The target is a bacterial protein with a carboxymuconolactone decarboxylase-like domain. The site lies near its N-terminus, on a mostly helical surface with a short loop and several acidic side chains. The binder is a nanobody, numbered sequentially along its chain rather than by an antibody scheme. Every structure and outcome here comes from computation, and no affinity has been measured.

Target sequence: MTESKKSGVDVRRQVMGDAFVDRALGNATEFTQPLQDFVNEHAWGGVWNREGLPLKTRSLITLAALTALKCPQELKGHVRGALNNGCTVDEIREALLHCAVYAGVPAAIDAFRAAQEVIDSYEKS

Starting nanobody: QVQLQESGGGLVQAGGSLRLSCAASGSTISDKGAGWYRQAPGKQREFVAISNGVKPYYAGSVKGRFTISRDNAKNTVYLQMNSLEPEDTAVYYCNVYEGELEYWGQGTQVTVSA

A model of the two together, with the target as the first chain:
Amino acid sequence: MTESKKSGVDVRRQVMGDAFVDRALGNATEFTQPLQDFVNEHAWGGVWNREGLPLKTRSLITLAALTALKCPQELKGHVRGALNNGCTVDEIREALLHCAVYAGVPAAIDAFRAAQEVIDSYEKS
Amino acid sequence: QVQLQESGGGLVQAGGSLRLSCAASGSTISDKGAGWYRQAPGKQREFVAISNGVKPYYAGSVKGRFTISRDNAKNTVYLQMNSLEPEDTAVYYCNVYEGELEYWGQGTQVTVSA
Repeated sequence: MTESKKSGVDVRRQVMGDAFVDRALGNATEFTQPLQDFVNEHAWGGVWNREGLPLKTRSLITLAALTALKCPQELKGHVRGALNNGCTVDEIREALLHCAVYAGVPAAIDAFRAAQEVIDSYEKS
Repeated sequence: QVQLQESGGGLVQAGGSLRLSCAASGSTISDKGAGWYRQAPGKQREFVAISNGVKPYYAGSVKGRFTISRDNAKNTVYLQMNSLEPEDTAVYYCNVYEGELEYWGQGTQVTVSA
């Protein structure tokens, strides 16, 4: 039986993992709840839920964008997401190395450092 | 710091209902995320529900059947489980989030017989 479109929160859990989503949703306050609603609906429900690219490809694109934006905390979550989606460590390395050319070496160094932390903990779990 | 005690589990026939309670002590939970996970024998612990006091979220498998709620005066979170199925048989764990810290209870057994 073919399942229809998942909710944005369901896709978010599939990609980012339950622990990540629980912290994001559980720590939300009245002030931050609208941002969580926006992210769940538009990022996860609107874009990640589309069939035009595999989830692993979307993860690699996301890593590149976060590297360029210099967002290492958000990058850490998405490295875990990439691994969950079947990206290999080699694929993640190549995506971040590619960013050194186009987003600059300092941004790539920060991204590699953040990714290494996640890769180390991921293999131990 | 936060200590959690689940209660309300037991044996129930399919189609029945149970209400689980999670009493917190050591800190108030009114401003914290609180939720429920479950673990069936031989399976990974899986998400059931979470409440942040603003909006609840549910796993797809329980949506429409289970309801998470709070009583801040009693510092307690509840899980109302309706239309129970044998597949809901598991140990149910309460958890609470405070920033990056998470606290877990010891679990309460729910068994749903056919």

Each trial modifies the current lead, initially this starting design, and is compared with it.

Trial 1 makes K32Q in CDR1, where the lysine only grazes the target's G26. What does removing its charge do?

Prediction: Binding is essentially unchanged, and the starting design stays. Glutamine brushes G26 just as lightly, so the charge seems to matter little.

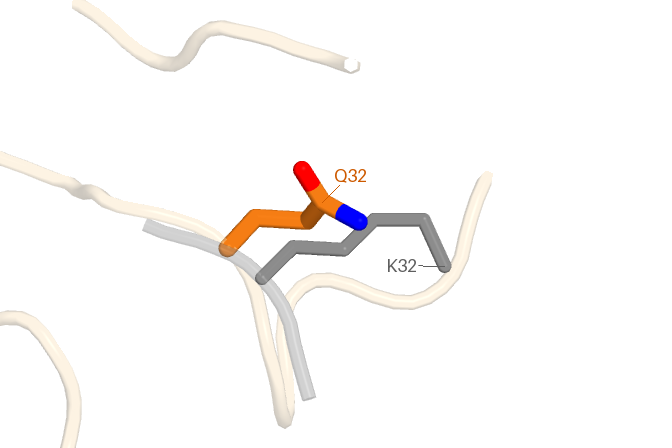
K32Q, with no target residue near enough to draw; close-ups show old side chains in gray, new ones in orange and target residues in blue. Here and below, any dashes link polar atoms that lie close in one sampled model; some don't hold up in repeat predictions, and the text doesn't count them.

Trial 2 pairs K55H in CDR2 with Y97R in CDR3. The lysine rests against the target's Q33 and forms a salt bridge with D37, while the tyrosine hydrogen-bonds to the target's D22 and lies against D22 and R23. Can histidine and arginine take over?

Prediction: The variant is predicted to bind far worse, and it cannot be placed reliably on the target. A mostly neutral histidine would probably give up the salt bridge, but either substitution could be responsible.

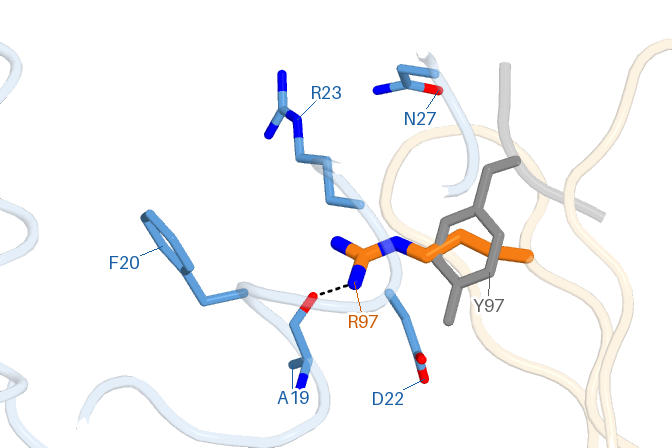
Y97R near the target's D22, R23 and N27.

Trial 3 combines Y97R with G99L, also in CDR3. Besides the tyrosine's hold on the target's D22 and R23, this involves the glycine's backbone hydrogen bond to the target's N27. How does the loop respond?

Prediction: This pair is expected to bind worse, with an uncertain pose. Arginine might be repelled by the target's R23, or leucine might restrict a backbone shape that glycine allows.

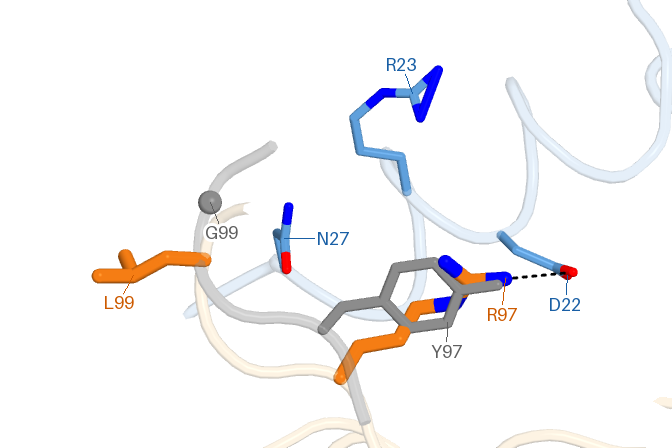
Y97R and G99L beside the target's D22, R23 and N27.

Trial 4 makes N52H and V54Y in CDR2, plus G99N. The binder's N52 touches the target's G26 and hydrogen-bonds to Q33 and the L25 backbone. The valine touches that same Q33, and the glycine bonds to the target's N27. What do larger side chains bring?

Prediction: The design is predicted to bind much worse. Crowding is plausible, but without a dependable pose the cause stays open.

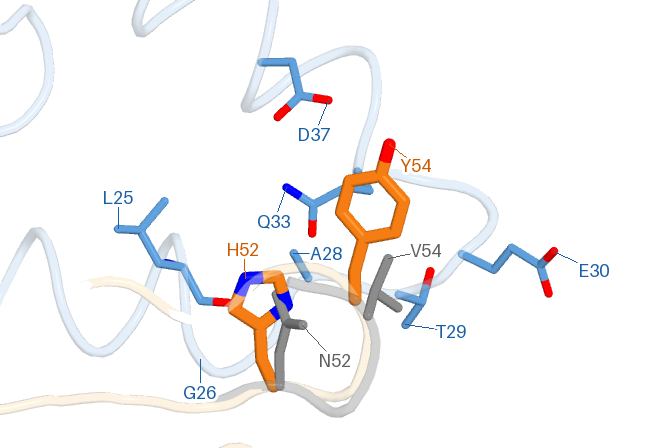
N52H and V54Y, laid onto the earlier pose, near the target's L25, G26, E30 and Q33.

Trial 5 makes V54S and Y97Q, replacing the valine against the target's Q33 and the tyrosine against its D22 and R23. Do smaller, polar residues suit these spots?

Prediction: They are predicted to bind worse together, again with no trustworthy pose. Both give up nonpolar surface, which may be the cost.

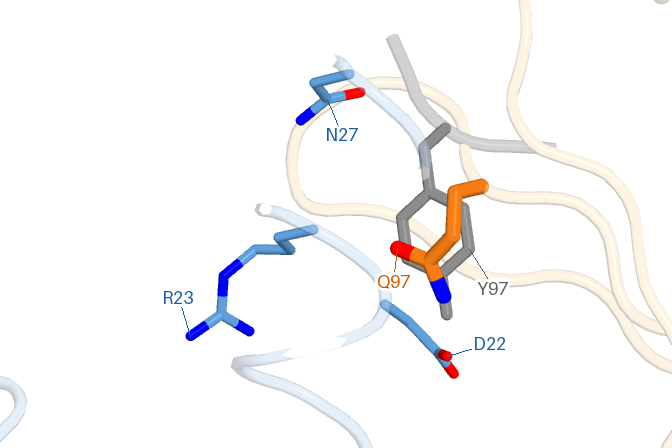
Y97Q near the target's D22, R23 and N27.

Trial 6 makes N52T alone. How much rides on the asparagine's contact with the target's G26 and its hydrogen bonds to L25 and Q33?

Prediction: Modelled binding stays about level, so the lead is unchanged. Threonine simply leans on the target's L25. Elsewhere, the binder's Y37 and Y57 gain hydrogen bonds to the target's R13 and D37 respectively, and V54 meets the target's T29, which may compensate.

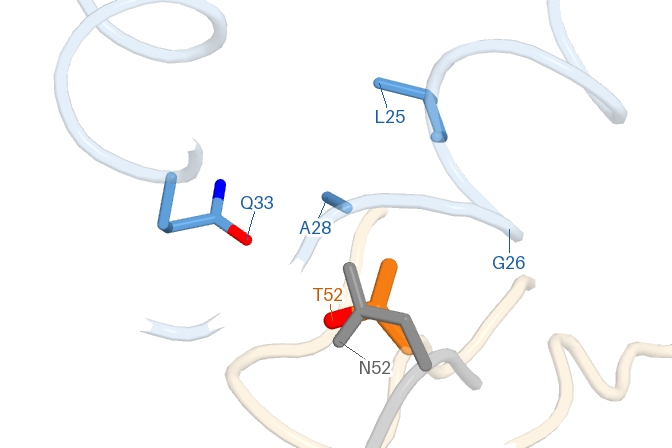
N52T among the target's L25, G26, A28 and Q33.

Trial 7 couples D31N, at a CDR1 position with no steady target contact, with Y97L. What happens when leucine replaces the ring that touches the target's D22 and R23 and hydrogen-bonds to D22?

Prediction: The variant is predicted to bind better and becomes the current lead. Leucine still sits against D22, without the hydrogen bond, and N31 stays clear of the target. The binder's Y37 gains a hydrogen bond to the target's R13, K55 lies closer against D37, and the binder's E102 now comes near D22. A compact nonpolar residue may fit better at 97, or shedding a negative charge may help near this acidic site; the trial cannot separate them.

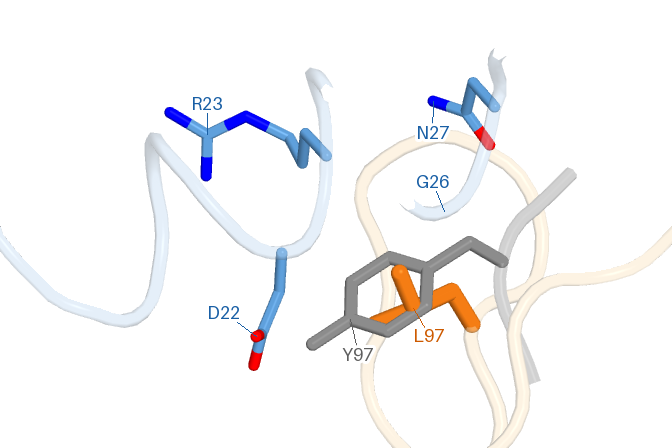
Y97L beside the target's D22, R23, G26 and N27.

Trial 8 makes E102A in CDR3, where the glutamate sits close to the target's D22. What does trimming it to alanine do?

Prediction: This design is predicted to bind better and takes over as the current lead. Alanine makes no steady contact, so relief of repulsion between like charges is the likely reason. The binder's L97 now reaches the target's G26 and E100 meets R23, although K55 loses its close packing against D37.

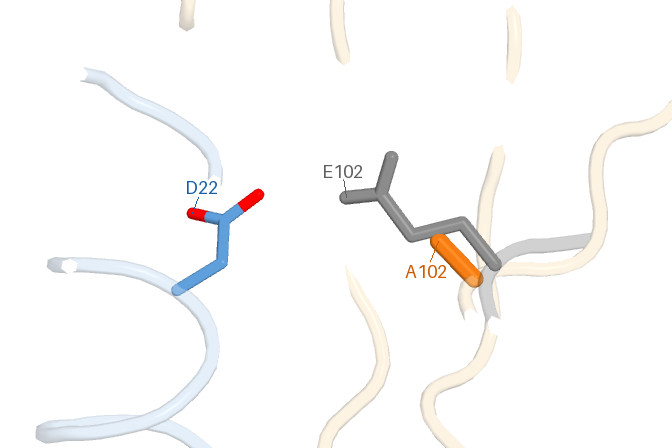
E102A near the target's D22.

Trial 9 makes T28S and A34V in CDR1 and P56K in CDR2. None of the old residues steadily touches the target. Does changing them matter?

Prediction: The trio is predicted to bind better, and all three carry forward. The new residues also stay off the target, while the binder's V54 gains contact with the target's E30. The contacts explain little here; altered loop shape or added positive charge might contribute.

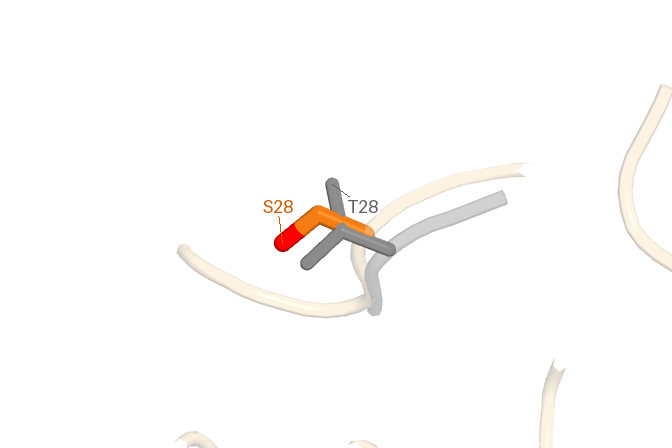
T28S, with no target residue near enough to draw.

Trial 10 makes Y57W in CDR2. The tyrosine lies against the target's V9 and L25 and hydrogen-bonds to Q33. How does a larger ring fare?

Prediction: Tryptophan is predicted to bind worse. It touches V9, L25 and Q33 but lacks the hydrogen bond, and the binder's V54 loses the target's E30. The tyrosine hydroxyl seems to supply something that extra surface cannot.

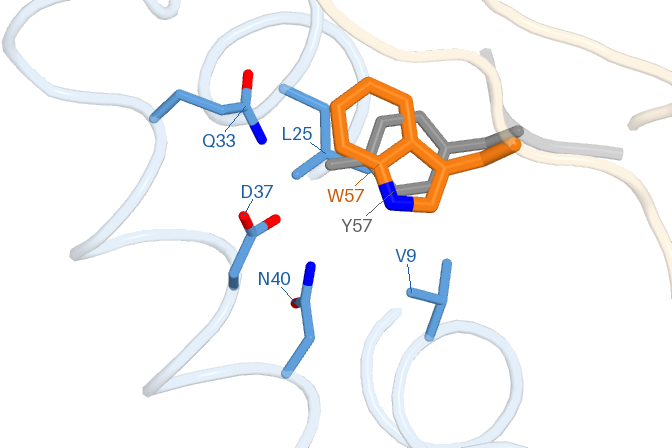
Y57W near the target's V9, L25, Q33 and D37.

Trial 11 makes I50V and Y57F in CDR2. The isoleucine rests on the target's D22, and the tyrosine touches V9 and L25 while bonding to Q33. What follows from removing a methyl group and a hydroxyl?

Prediction: The pair is computed to bind far worse. Valine contacts L25 instead of D22, and phenylalanine keeps V9 and L25 but cannot bond to Q33. That fits a role for the hydroxyl, though I50V may share the cost.

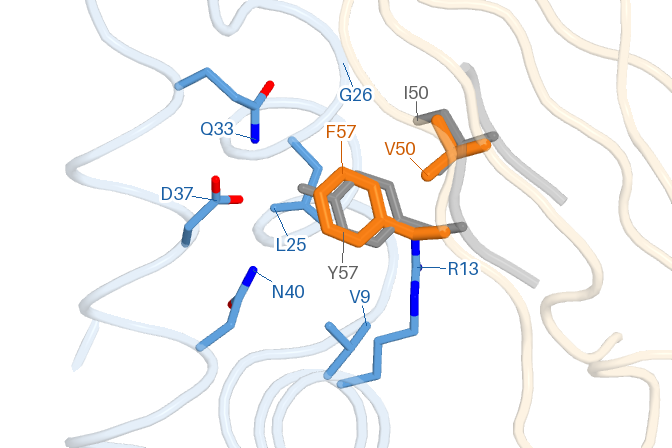
Y57F and I50V near the target's V9, R13, L25 and Q33.

Trial 12 makes I50H alone. How does a polar ring compare with the isoleucine against the target's D22?

Prediction: Histidine is predicted to bind worse. It hydrogen-bonds to the target's G26 backbone, and the binder's G60 gains a backbone bond to the target's D10. However, the binder's G33 loses its own backbone bond to G26, while V54 and K55 slip off the target's E30 and Q33. Histidine apparently wins its bond by unsettling its neighbors.

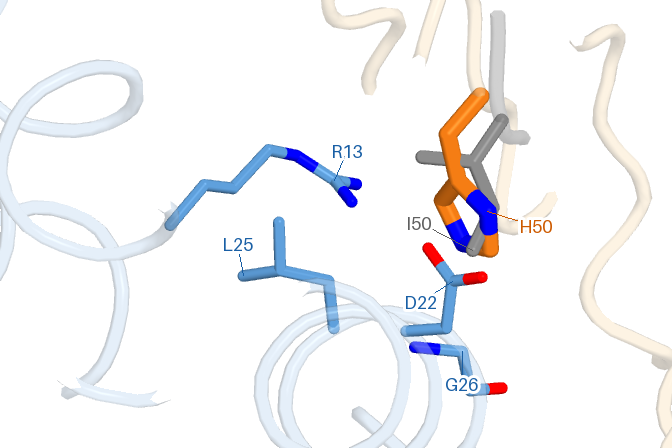
I50H among the target's R13, D22, L25 and G26.

Trial 13 makes G33T in CDR1, with V54N and L97D. The glycine bonds backbone to backbone with the target's G26, the valine touches the target's E30 and Q33, and the leucine touches D22 and G26. What do polar replacements do?

Prediction: The variant is expected to bind far worse, and its pose is unreliable. Aspartate would put a negative charge beside the target's D22, and threonine might obstruct the close backbone approach, but neither is tested alone.

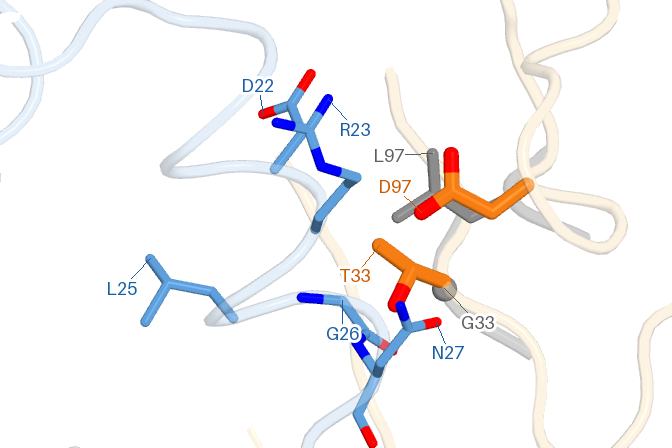
L97D and G33T, laid onto the earlier pose, near the target's D22, R23 and G26.

Trial 14 combines G33Y, I50S and K55R. The old residues supply the backbone bond to the target's G26, packing against D22, and the contact with Q33 and salt bridge to D37, respectively. Where does this combination land?

Prediction: It is predicted to bind much worse, in a shifted pose. The new tyrosine and serine hydrogen-bond to the target's D18, and arginine only skims the target's Y122 and S125. The binder's Y37, N52 and V54 lose packing against D22, G26 and E30. A bulky ring in place of glycine may force the move, though this is not isolated.

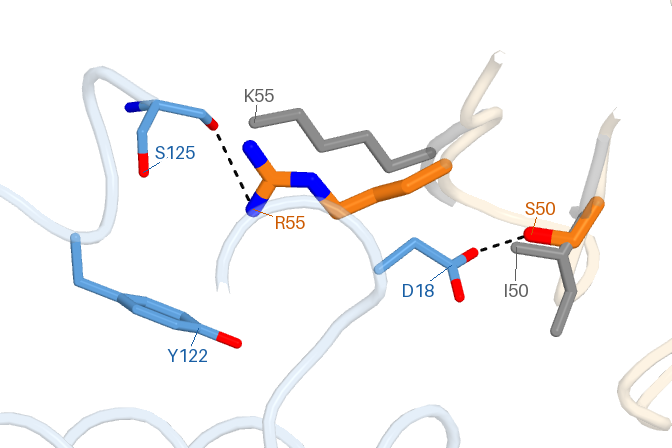
K55R and I50S, with the old binder laid onto the new pose, near the target's D18, Y122 and S125.

Trial 15 makes V34N and K56I, both at positions without steady contact, along with L97F. How does an aromatic ring compare with the leucine against the target's D22 and G26?

Prediction: The combination is predicted to bind worse. Phenylalanine keeps both contacts and adds R23, and the binder's I50 reaches the target's L25, but E100 loses packing with R23 and Y37 with D18. The ring may displace E100. Alternatively, N34 and I56, which remain off the target, may undo the gain from trial 9.

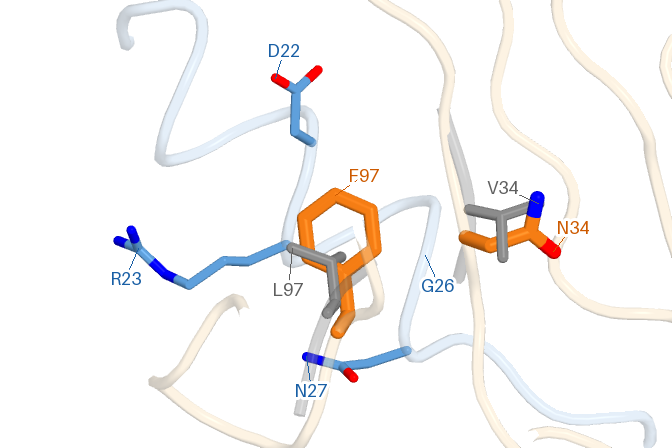
L97F and V34N, with the target's D22, R23, G26 and N27.

Trial 16 makes E100D in CDR3, where the glutamate lies against the target's R23 and forms a salt bridge with it. Does the acid's length matter?

Prediction: There is little change in predicted binding, and the lead keeps its glutamate. Aspartate still touches R23 without the salt bridge, suggesting that the bridge adds little.

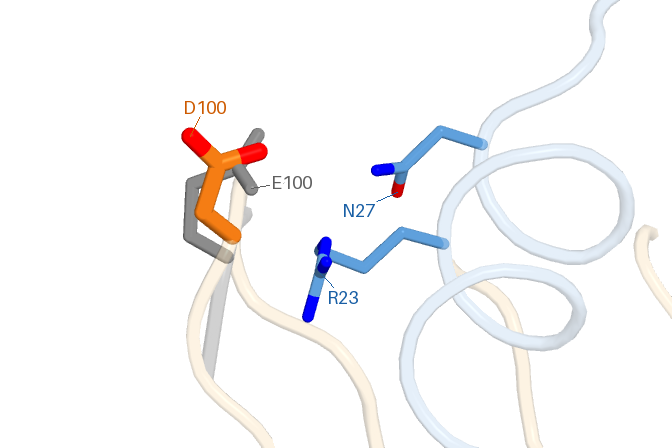
E100D near the target's R23 and N27.

Trial 17 makes Y57I and G99R. The tyrosine touches the target's V9 and L25 and bonds to Q33, while the glycine's backbone bonds to the target's N27. Can isoleucine and arginine fill these roles?

Prediction: This design is predicted to bind far worse. Isoleucine keeps V9 and L25, and arginine only brushes the target's R23 and N27. Both original hydrogen bonds disappear, as does the one between the binder's G33 and the target's G26. These losses seem to outweigh new contacts from the binder's I50, K55 and G60 to the target's L25, D37 and D10.

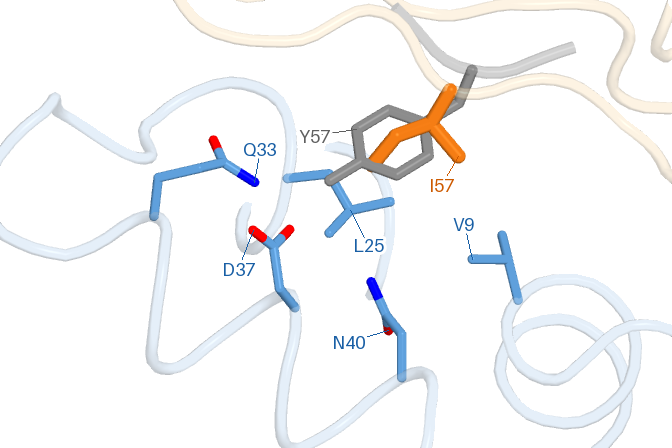
Y57I near the target's V9, L25, Q33 and D37.

The best design overall comes from trial 9 and carries T28S, D31N, A34V, P56K, Y97L and E102A. It is predicted to bind far better than the start, with a confidently modelled interface.

Final nanobody: QVQLQESGGGLVQAGGSLRLSCAASGSSISNKGVGWYRQAPGKQREFVAISNGVKKYYAGSVKGRFTISRDNAKNTVYLQMNSLEPEDTAVYYCNVLEGELAYWGQGTQVTVSA

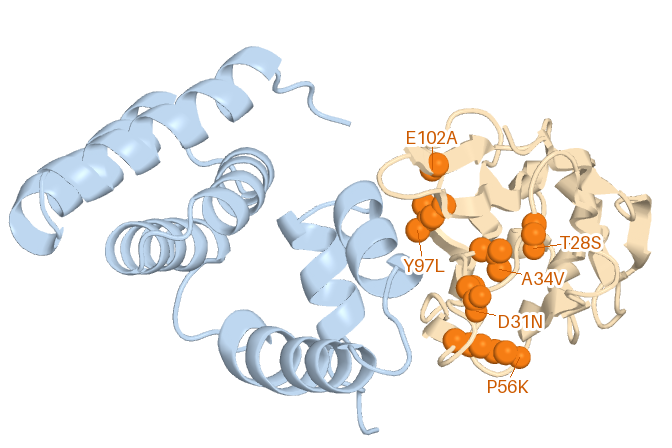
The final complex, with the target in pale blue, the binder in pale orange and side chains that differ from the start as orange spheres.

For this target, the predictions favor tyrosine at binder position 57, covering the target's V9 and L25 while hydrogen-bonding to Q33. Around the target's D22, they favor aliphatic side chains, isoleucine at 50 and leucine at 97, and a neutral residue at 102. The framework's Y37 and F47, never varied, contact the target's R13, with Y37 also bonding to D22.

The best model also keeps glycines at 33 and 99 for backbone bonds to the target's G26 and N27, valine at 54 against E30 and Q33, and lysine at 55 paired with D37. Support for these, as for L97, is less direct, because they change only in combinations. Positions 32, 52 and 100 each tolerate a conservative swap. The predictions argue against negative charge near the target's D22, bulk at the binder's two contact glycines, and any new contact that costs the hydrogen bonds to the target's G26 and Q33.